Interviewer: The target is a DUF3168 domain-containing protein from Blautia: MELADIRDWIKTLGVGNHFYIGKLENKKERSVGVYQRQISGGANIALGGLGCTKTASKSVSILIHWTKYANEAEEAAQALYDRLLHVTDLEIAGKHVNYLQLDVPESIDVGTDDNGVYERVIWLTLYYER

The starting binder is an antibody Fv: VH: QVQLVQSGAEVKKPGASVKVSCKASGYDFKGYFTHWVRQAPGQGLEWMGYISPNTGRTKYHQNFKDRVTMTRDTSISTAYMELSRLRSDDTAVYYCARSIGAYTANGPFEYWGQGTTVTVSS VL: DIVMSQSPSSLSASVGDRVTITCKSSQSLSSSRSISGYLAWYQQKPGKSPKLLIYWAHLRASGVPDRFSGSGSGTDFTLTISSLQPEDFATYYCQQFYSGYTFGQGTKLEIK

In silico complex, binder last:
């Protein structure tokens, strides 16, 4: 399961006009980016070896790069957060997602970029079948 | 171009079964959930259920749960809906529809088949 | 199931008129303070399949003219046609996709 697959899924939730992974040279207003997020811990391997490990996880940071108005950025990020909370059936890259964890209770205000565009962040972990 | 092409009209007697096909083209069939919706003559729309073409997982509306079976054949990009123990009030146009978003069943239906008329009469 | 009630059941209007159709759900279609709604609008002409007009309560589907707009949140939603055209005579359905999938009973729009 790659960041591009997750970005393509996030696009379907109807928040934003431009969608990317990693750094982009020209971030437009109303853009949503997906980044891999570092977390502590590793894979849990059953005593029966790798053949008994049936789930995997992917932790991502969703960057909402919005407008020069803080209230618009907050509204957009909250809409995305609420839609993520309500996801019921999810299959990404041919893999069934068993559990979707929002790692924050709401979107995080991270201020503006160098051009005064407000940004918000949502942390998400996907637990899926190998 | 995205298309959903359904099998032709059917006339059935009460107690029989009908199997409607829906052939997809112009998109990755496994990447989108396929829904089935029916419309009785002069009536509104009634959602019947969906299937994941990727996993074969289904969800049926409770009104159809005991009589409907949804399947697919990914090798020919085709979904199927079979309705058994037909009654006269099952007379309707049956549509397949694709969700607007990939990966999830959530969301509205962006593309629809042309519809298959099923008539149930004695 | 979430019940969707449309109003009016039918209406007559002239080309150029502003038309408003409402849809009311038996439960909130928003998960919290969000202004988003799990609501879509469809147009259906006689003998044809439904056509998606609006989703997420306010987003126009691809190729839908800007005279169609959607608004609302919670339990109350509105489809507005700002200047009615001859091709807009059809039946309009709202649909919720918050919990299952249910449609309103339809609003038939006829030319006066």
């Amino acid at each position: 399961m790659e960041l591009a697959d997750i970005r393509d899924w996030i696009k379907t939730l109807g928040v934003g006009n431009h969608f990317y992974i990693g750094k982009l040279e020209n971030k437009k207003e109303r853009s949503v980016g997906v980044y891999q997020r570092q977390i502590s811990g590793g894979a849990n391997i059953a005593l029966g070896g790798l053949g008994c490990t049936k789930t995997a996880s992917k932790s991502v940071s969703i960057l909402i790069h919005w407008t020069k108005y803080a209230n618009e950025a907050e509204e957009a990020a909250q809409a995305l957060y609420d839609r993520l909370l309500h996801v019921t059936d999810l299959e990404i890259a041919g893999k069934h997602v068993n559990y979707l964890q929002l790692d924050v209770p709401e979107s995080i205000d991270v201020g503006t970029d160098d051009n005064g565009v407000y940004e918000r962040v949502i942390w998400l972990t996907l637990y899926y079948e190998r | 171009q995205v298309q959903l092409v359904q099998s032709g009209a059917e006339v059935k007697k009460p107690g029989a079964s009908v199997k409607v096909s829906c052939k997809a083209s112009g998109y990755d069939f496994k990447g989108y959930f396929t829904h089935w919706v029916r419309q009785a003559p002069g009536q509104g729309l009634e959602w019947m259920g969906y299937i994941s073409p990727n996993t074969g997982r289904t969800k049926y509306h409770q009104n159809f749960k005991d009589r409907v079976t949804m399947t697919r054949d990914t090798s020919i990009s085709t979904a199927y809906m079979e309705l058994s123990r037909l009654r006269s009030d099952d007379t309707a146009v049956y549509y397949c529809a694709r969700s607007i978003g990939a990966y999830t069943a959530n969301g509205p239906f962006e593309y629809w088949g042309q519809g298959t008329t099923v008539t149930v009469s004695s | 199931d979430i019940v969707m009630s449309q109003s009016p059941s039918s209406l007559s209007a002239s080309v150029g008129d502003r038309v408003t159709i409402t849809c009311k759900s038996s439960q909130s279609l928003s998960s919290s303070r969000s202004i988003s709604g799990y609501l879509a609008w469809y147009q259906q002409k006689p003998g044809k399949s439904p056509k998606l007009l609006i989703y997420w309560a306010h987003l126009r589907a691809s190729g839908v003219p800007d005279r169609f707009s959607g608004s609302g949140s919670g339990t109350d939603f509105t489809l507005t046609i700002s200047s009615l055209q001859p091709e807009d005579f059809a039946t309009y359905y709202c649909q919720q996709f918050y919990s299952g999938y249910t449609f309103g009973q339809g609003t038939k729009l006829e030319i006066k």

Where do they meet?

Designer: On the target's helices around Trp9 and Asp82, and its loop from Val87 to His96. All structures and binding changes here are computed predictions, not observations. Binder residues are marked heavy or light and numbered sequentially along each chain; the rest are the target's.

Interviewer: Is the heavy G101I + heavy N106F + light R33Y variant a weaker or stronger partner for the target?

Designer: Weaker, by prediction. Heavy Asn106 hydrogen-bonds to Thr88; phenylalanine gives that up and rests against His86. Heavy Ile101 reaches Leu13 and light Tyr33 reaches Gln78, where the old residues offered little. Hydrogen bonds also shift elsewhere, and the contacts don't single out a cause.

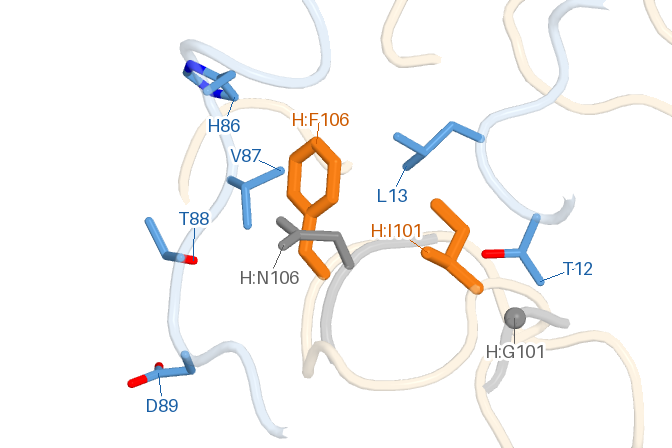
Heavy N106F + heavy G101I near target Leu13, His86 and Thr88, with old side chains gray, new ones orange and target residues blue. Here and below, any dashes link polar atoms that lie close in one sampled model; a bond that most other predictions lack is treated as absent in the text.

Interviewer: Does binding survive heavy F33L + heavy R57G + heavy N106R intact?

Designer: No, it is predicted to weaken sharply. Originally, heavy Phe33 lies against Glu91, heavy Arg57 forms a salt bridge with Glu129, and heavy Asn106 bonds to Thr88. Glycine cannot keep that bridge, but the variant has no reliable placement, so its contacts are unknown.

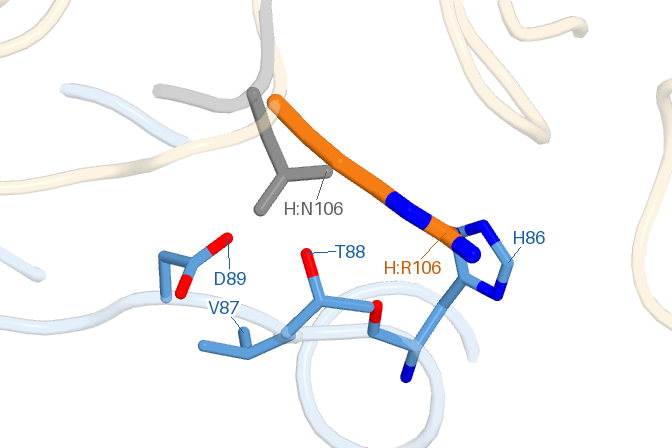
Heavy N106R, laid onto the earlier design's pose, near target His86 and Thr88.

Interviewer: Would light S32N + light Y98Q bind any differently from the best design so far?

Designer: Yes, far more weakly, as modelled. Light Ser32 only grazes Asp82, while light Tyr98 sits against His86 and bonds to it through the backbone. Losing the ring may matter, though the new pose is uncertain.

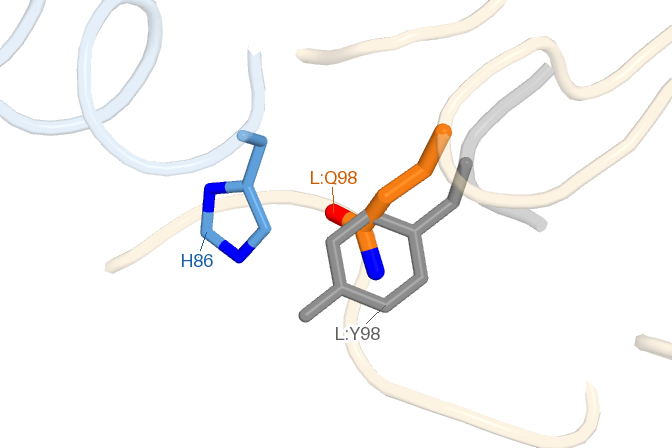
Light Y98Q beside target His86.

Interviewer: Predict the consequence of heavy S52Y + heavy N106T + light Y98A for target engagement.

Designer: Much weaker engagement is expected. The old residues hydrogen-bond to Glu91, Thr88 and His86 respectively. No dependable pose emerges; tyrosine may crowd the serine's space, and alanine offers His86 no ring.

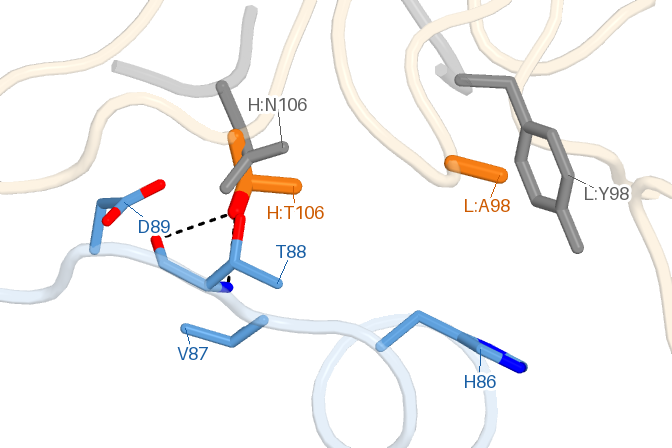
Heavy N106T + light Y98A near target His86 and Thr88.

Interviewer: Does heavy R57Y + heavy T104N + light S32N make a weaker or stronger partner?

Designer: Far weaker, the prediction suggests. Tyrosine lacks the charge that pairs heavy Arg57 with Glu129, and replacing heavy Thr104 may disturb its bond to the Asp89 backbone. The new complex is too uncertain to check.

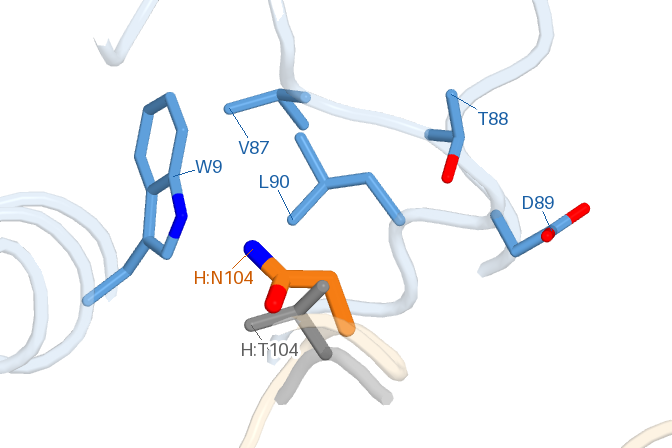
Heavy T104N near target Thr88, Asp89 and Leu90.

Interviewer: Does binding survive heavy S52H + heavy T55K + heavy R57K?

Designer: No, computed binding falls steeply. Heavy Ser52 and heavy Thr55 both hydrogen-bond to Glu91, and short hydroxyl side chains suit a nearby carboxylate. Larger replacements may not fit, even with a favorable charge, but there is no trustworthy pose to inspect.

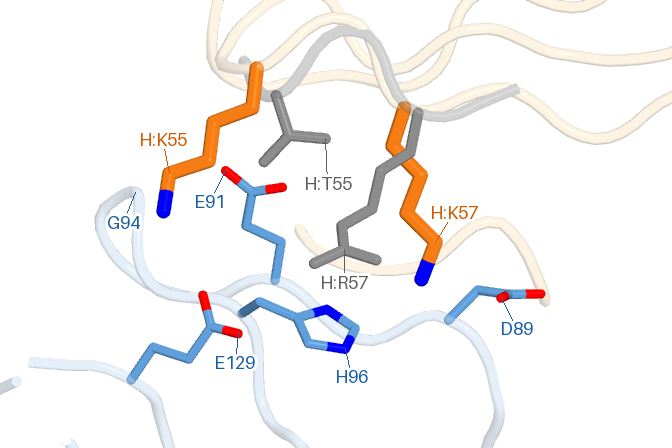
Heavy R57K + heavy T55K near target Glu91, His96 and Glu129.

Interviewer: Would heavy N54S + light Y38F bind any differently?

Designer: No, essentially no differently in the prediction. Heavy Ser54 loses the asparagine's bond to the Gly94 backbone. Light Phe38 keeps the tyrosine's contact with His86 and adds Arg83. The effects may be small or may cancel, and neither mutation is kept.

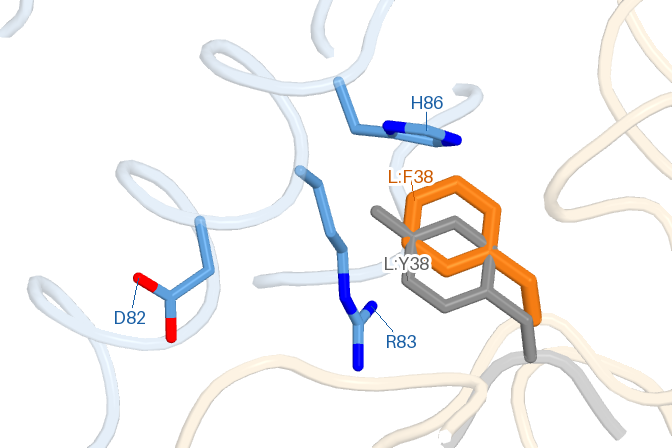
Light Y38F near target Asp82, Arg83 and His86.

Interviewer: Predict what light S32P + light H58S does to engagement.

Designer: No change is expected, so the starting design stays. Light Pro32 brushes Asp82 as serine did, and light position 58 makes no lasting contact either way. Elsewhere, light Arg33 gains a salt bridge to Asp82, while heavy Asn106 loses its bond to the Thr88 backbone.

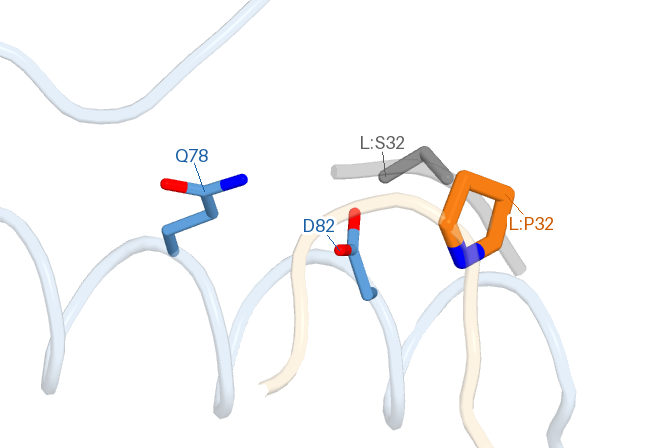
Light S32P near target Gln78 and Asp82.

Interviewer: Is heavy F33E + heavy T55V + light Y38P a weaker or stronger partner?

Designer: Much weaker, as computed, with no settled pose. Glutamate could repel Glu91, which heavy Phe33 touches, and valine lacks the hydroxyl heavy Thr55 offers that same acid. Proline also removes the light Tyr38 ring from His86.

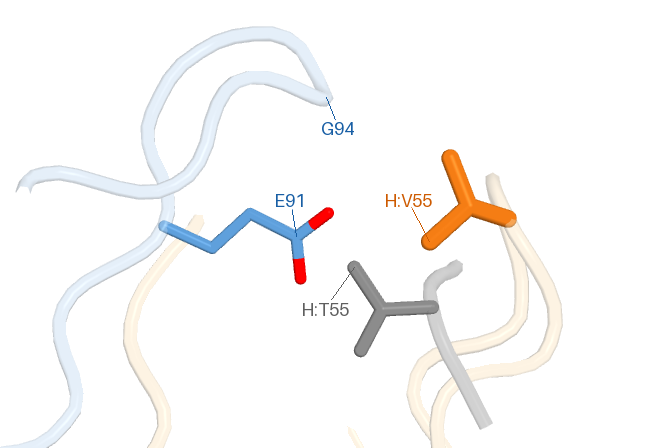
Heavy T55V near target Glu91 and Gly94.

Interviewer: Does binding come through heavy Y103I + light S34T + light W56S intact?

Designer: No, predicted binding weakens greatly. Heavy Tyr103 contacts Asp8, Trp9, Glu91 and Ile92, light Ser34 meets Asp82, and light Trp56 covers Leu13 and Arg83. Removing two large rings plausibly costs much of that packing, although the variant cannot be placed reliably.

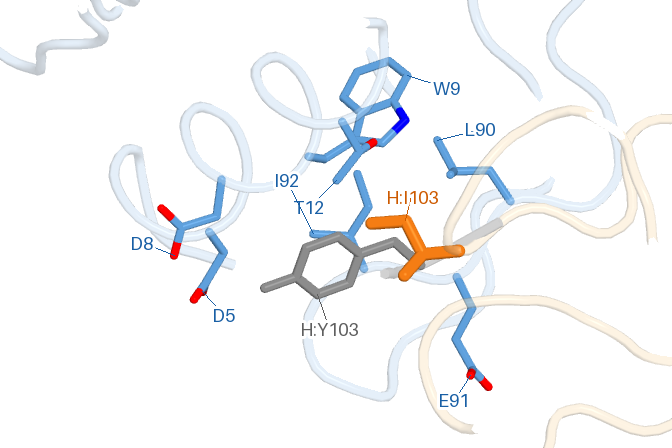
Heavy Y103I near target Trp9, Glu91 and Ile92.

Interviewer: Would heavy A102L + heavy N106F + light R33Y bind any differently?

Designer: Yes, more strongly by prediction, and it becomes the best design so far. Heavy Leu102 reaches Asp8, where alanine only skimmed Thr12. Heavy Phe106 trades the Thr88 bonds for packing against His86 and Val87, and light Tyr33 gains Gln78. The first trial shares those last two mutations, so the difference lies in having heavy A102L instead of heavy G101I.

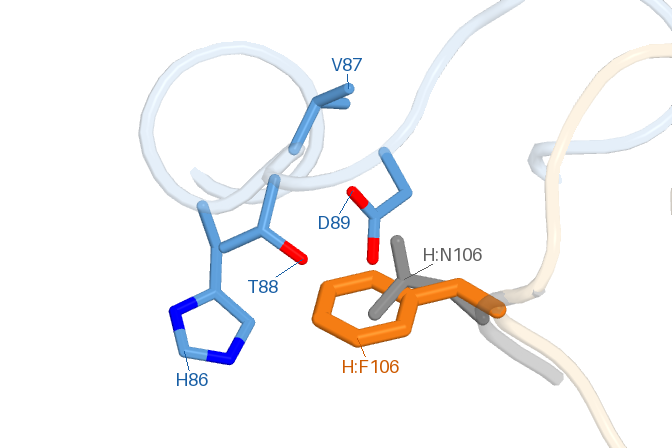
Heavy N106F near target His86, Val87 and Thr88.

Interviewer: Predict the consequence of heavy Y103H + light S36W.

Designer: Far weaker engagement is expected, and the pose is unresolved. Heavy Tyr103 now spans Asp5, Trp9, Glu91, Ile92 and Ala93, a space the smaller histidine may fill poorly. Light Ser36 lies just beside Ala79 and Arg83, where tryptophan might clash.

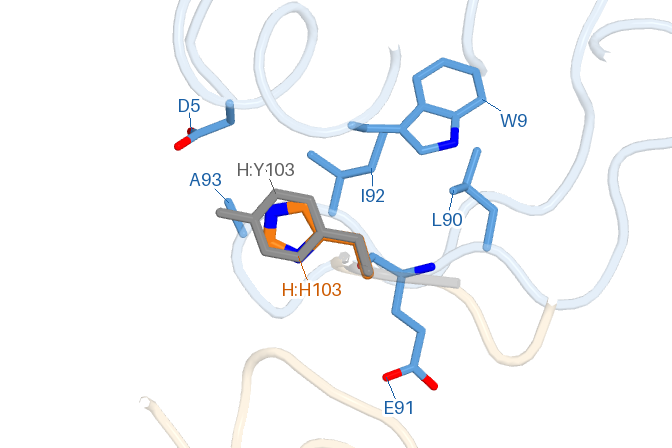
Heavy Y103H near target Trp9, Glu91 and Ile92.

Interviewer: Is heavy G101I + heavy A105P a weaker or stronger partner?

Designer: Stronger, as modelled, and both mutations carry forward. Marginal contacts become real packing: heavy Ile101 against Thr12 and Leu13, heavy Pro105 against Asp89. Heavy Leu102 adds Trp9, though Asp89 loses packing from heavy Tyr50 and a bond from heavy Thr104. Proline may also stiffen the loop. Since heavy G101I appeared in a losing trial too, its value may depend on its neighbors.

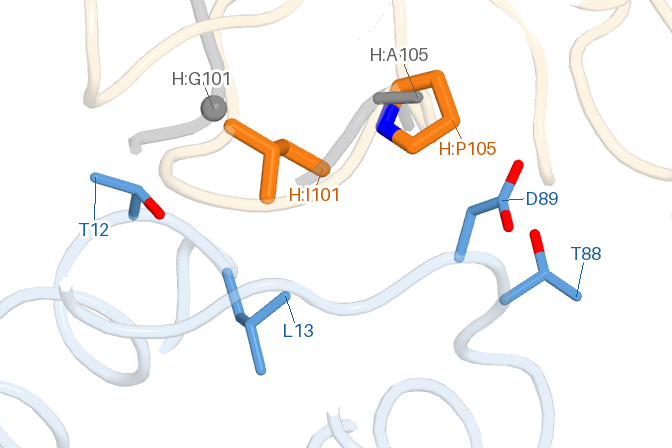
Heavy A105P + heavy G101I near target Thr12, Leu13 and Asp89.

Interviewer: Does binding survive heavy R57E + light S31A intact?

Designer: No, it weakens in the prediction. Heavy Arg57 now bonds to and leans on His96, whereas glutamate finds no stable partner. Light Ala31 touches Asp82 but loses the serine's hydrogen bond. Either loss could contribute.

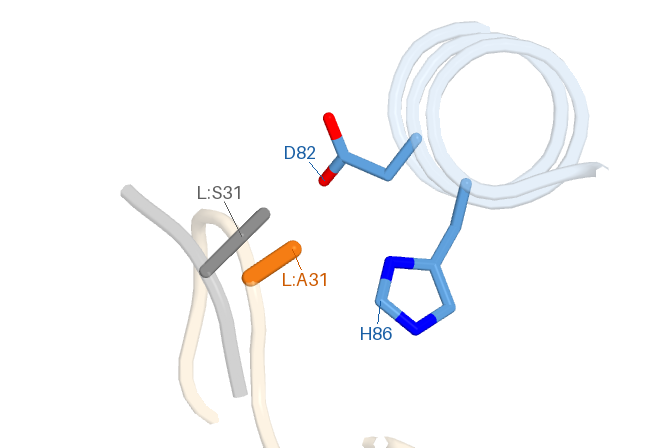
Light S31A near target Asp82 and His86.

Interviewer: Would heavy P105R + light S31V bind any differently from the best design so far?

Designer: Yes, far more weakly, as computed. Heavy Arg105 keeps the packing against Asp89, adding a salt bridge to it and a bond to Thr88. Light Val31 swaps the Asp82 hydrogen bond for packing. These contacts don't explain so large a drop; losing proline's rigidity is one possibility.

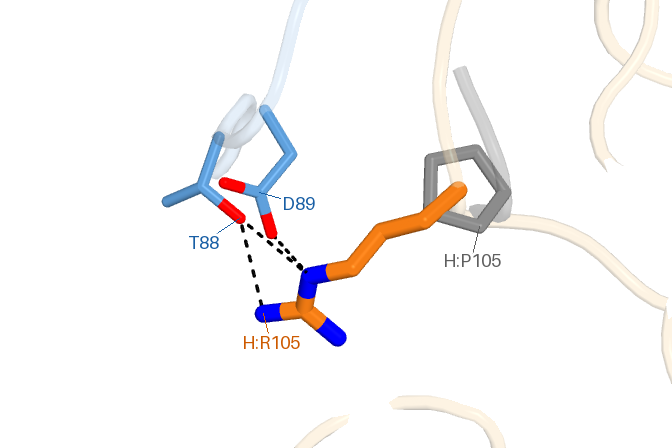
Heavy P105R near target Thr88 and Asp89.

Interviewer: Predict the consequence of light S31G + light I35S + light Y38F.

Designer: Stronger engagement is expected, and all three are kept. Light Gly31 gives up the serine's bond to Asp82, and light Ser35 loses only a faint contact with Glu75. Light Phe38 sheds the tyrosine's bonds to Asp82 and His86, lying against Arg83 and His86. Meanwhile, the backbones of light Ser32 and light Tyr33 gain bonds to Asp82. Glycine may permit a loop shape that alanine and valine don't, but no trial isolates it.

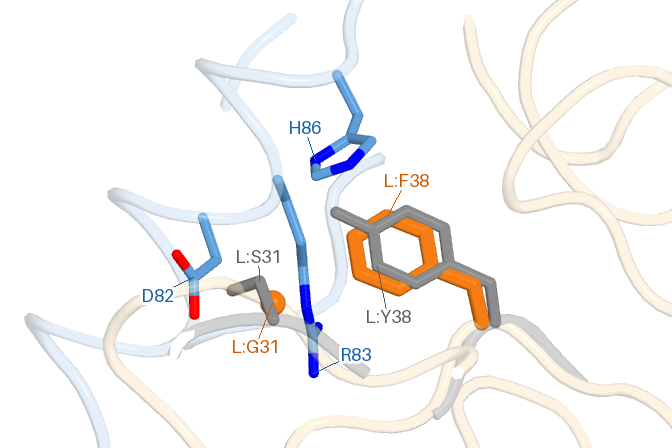
Light Y38F + light S31G near target Asp82, Arg83 and His86.

Interviewer: Which design is best overall?

Designer: That one, predicted to bind far better than the start. It carries heavy G101I + A102L + A105P + N106F and light S31G + R33Y + I35S + Y38F, and its interface is modelled with confidence: VH: QVQLVQSGAEVKKPGASVKVSCKASGYDFKGYFTHWVRQAPGQGLEWMGYISPNTGRTKYHQNFKDRVTMTRDTSISTAYMELSRLRSDDTAVYYCARSIILYTPFGPFEYWGQGTTVTVSS VL: DIVMSQSPSSLSASVGDRVTITCKSSQSLSGSYSSSGFLAWYQQKPGKSPKLLIYWAHLRASGVPDRFSGSGSGTDFTLTISSLQPEDFATYYCQQFYSGYTFGQGTKLEIK

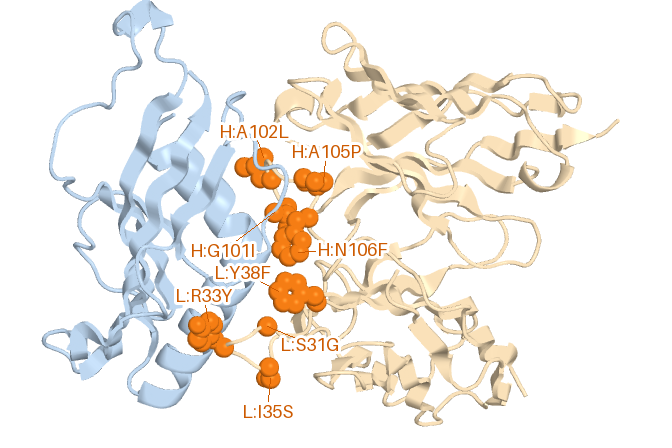
The final complex, with the target pale blue, the binder pale orange and side chains changed from the start as orange spheres.

Interviewer: What does this target want from a binder?

Designer: The predictions favor a largely hydrophobic heavy CDR3: heavy Ile101 and Leu102 against the Trp9 to Leu13 stretch, heavy Tyr103 between Trp9 and Ile92, heavy Pro105 at Asp89, and heavy Phe106 at His86 and Val87. They also favor aromatic rings at light positions 33, 38, 56 and 98, along the helix from Gln78 to His86.

The target's acids appear well served by neutral hydrogen bonds: heavy Ser52 and Thr55 for Glu91, heavy Tyr50 for Asp89, and the light CDR1 backbone for Asp82.

The predictions disfavor bulk at heavy 52 and 55, replacing heavy Arg57 or Phe33, shrinking heavy Tyr103 or light Trp56 and Tyr98, and trading heavy Pro105 for a salt bridge. Every trial combines mutations, so these preferences for single positions remain inferences.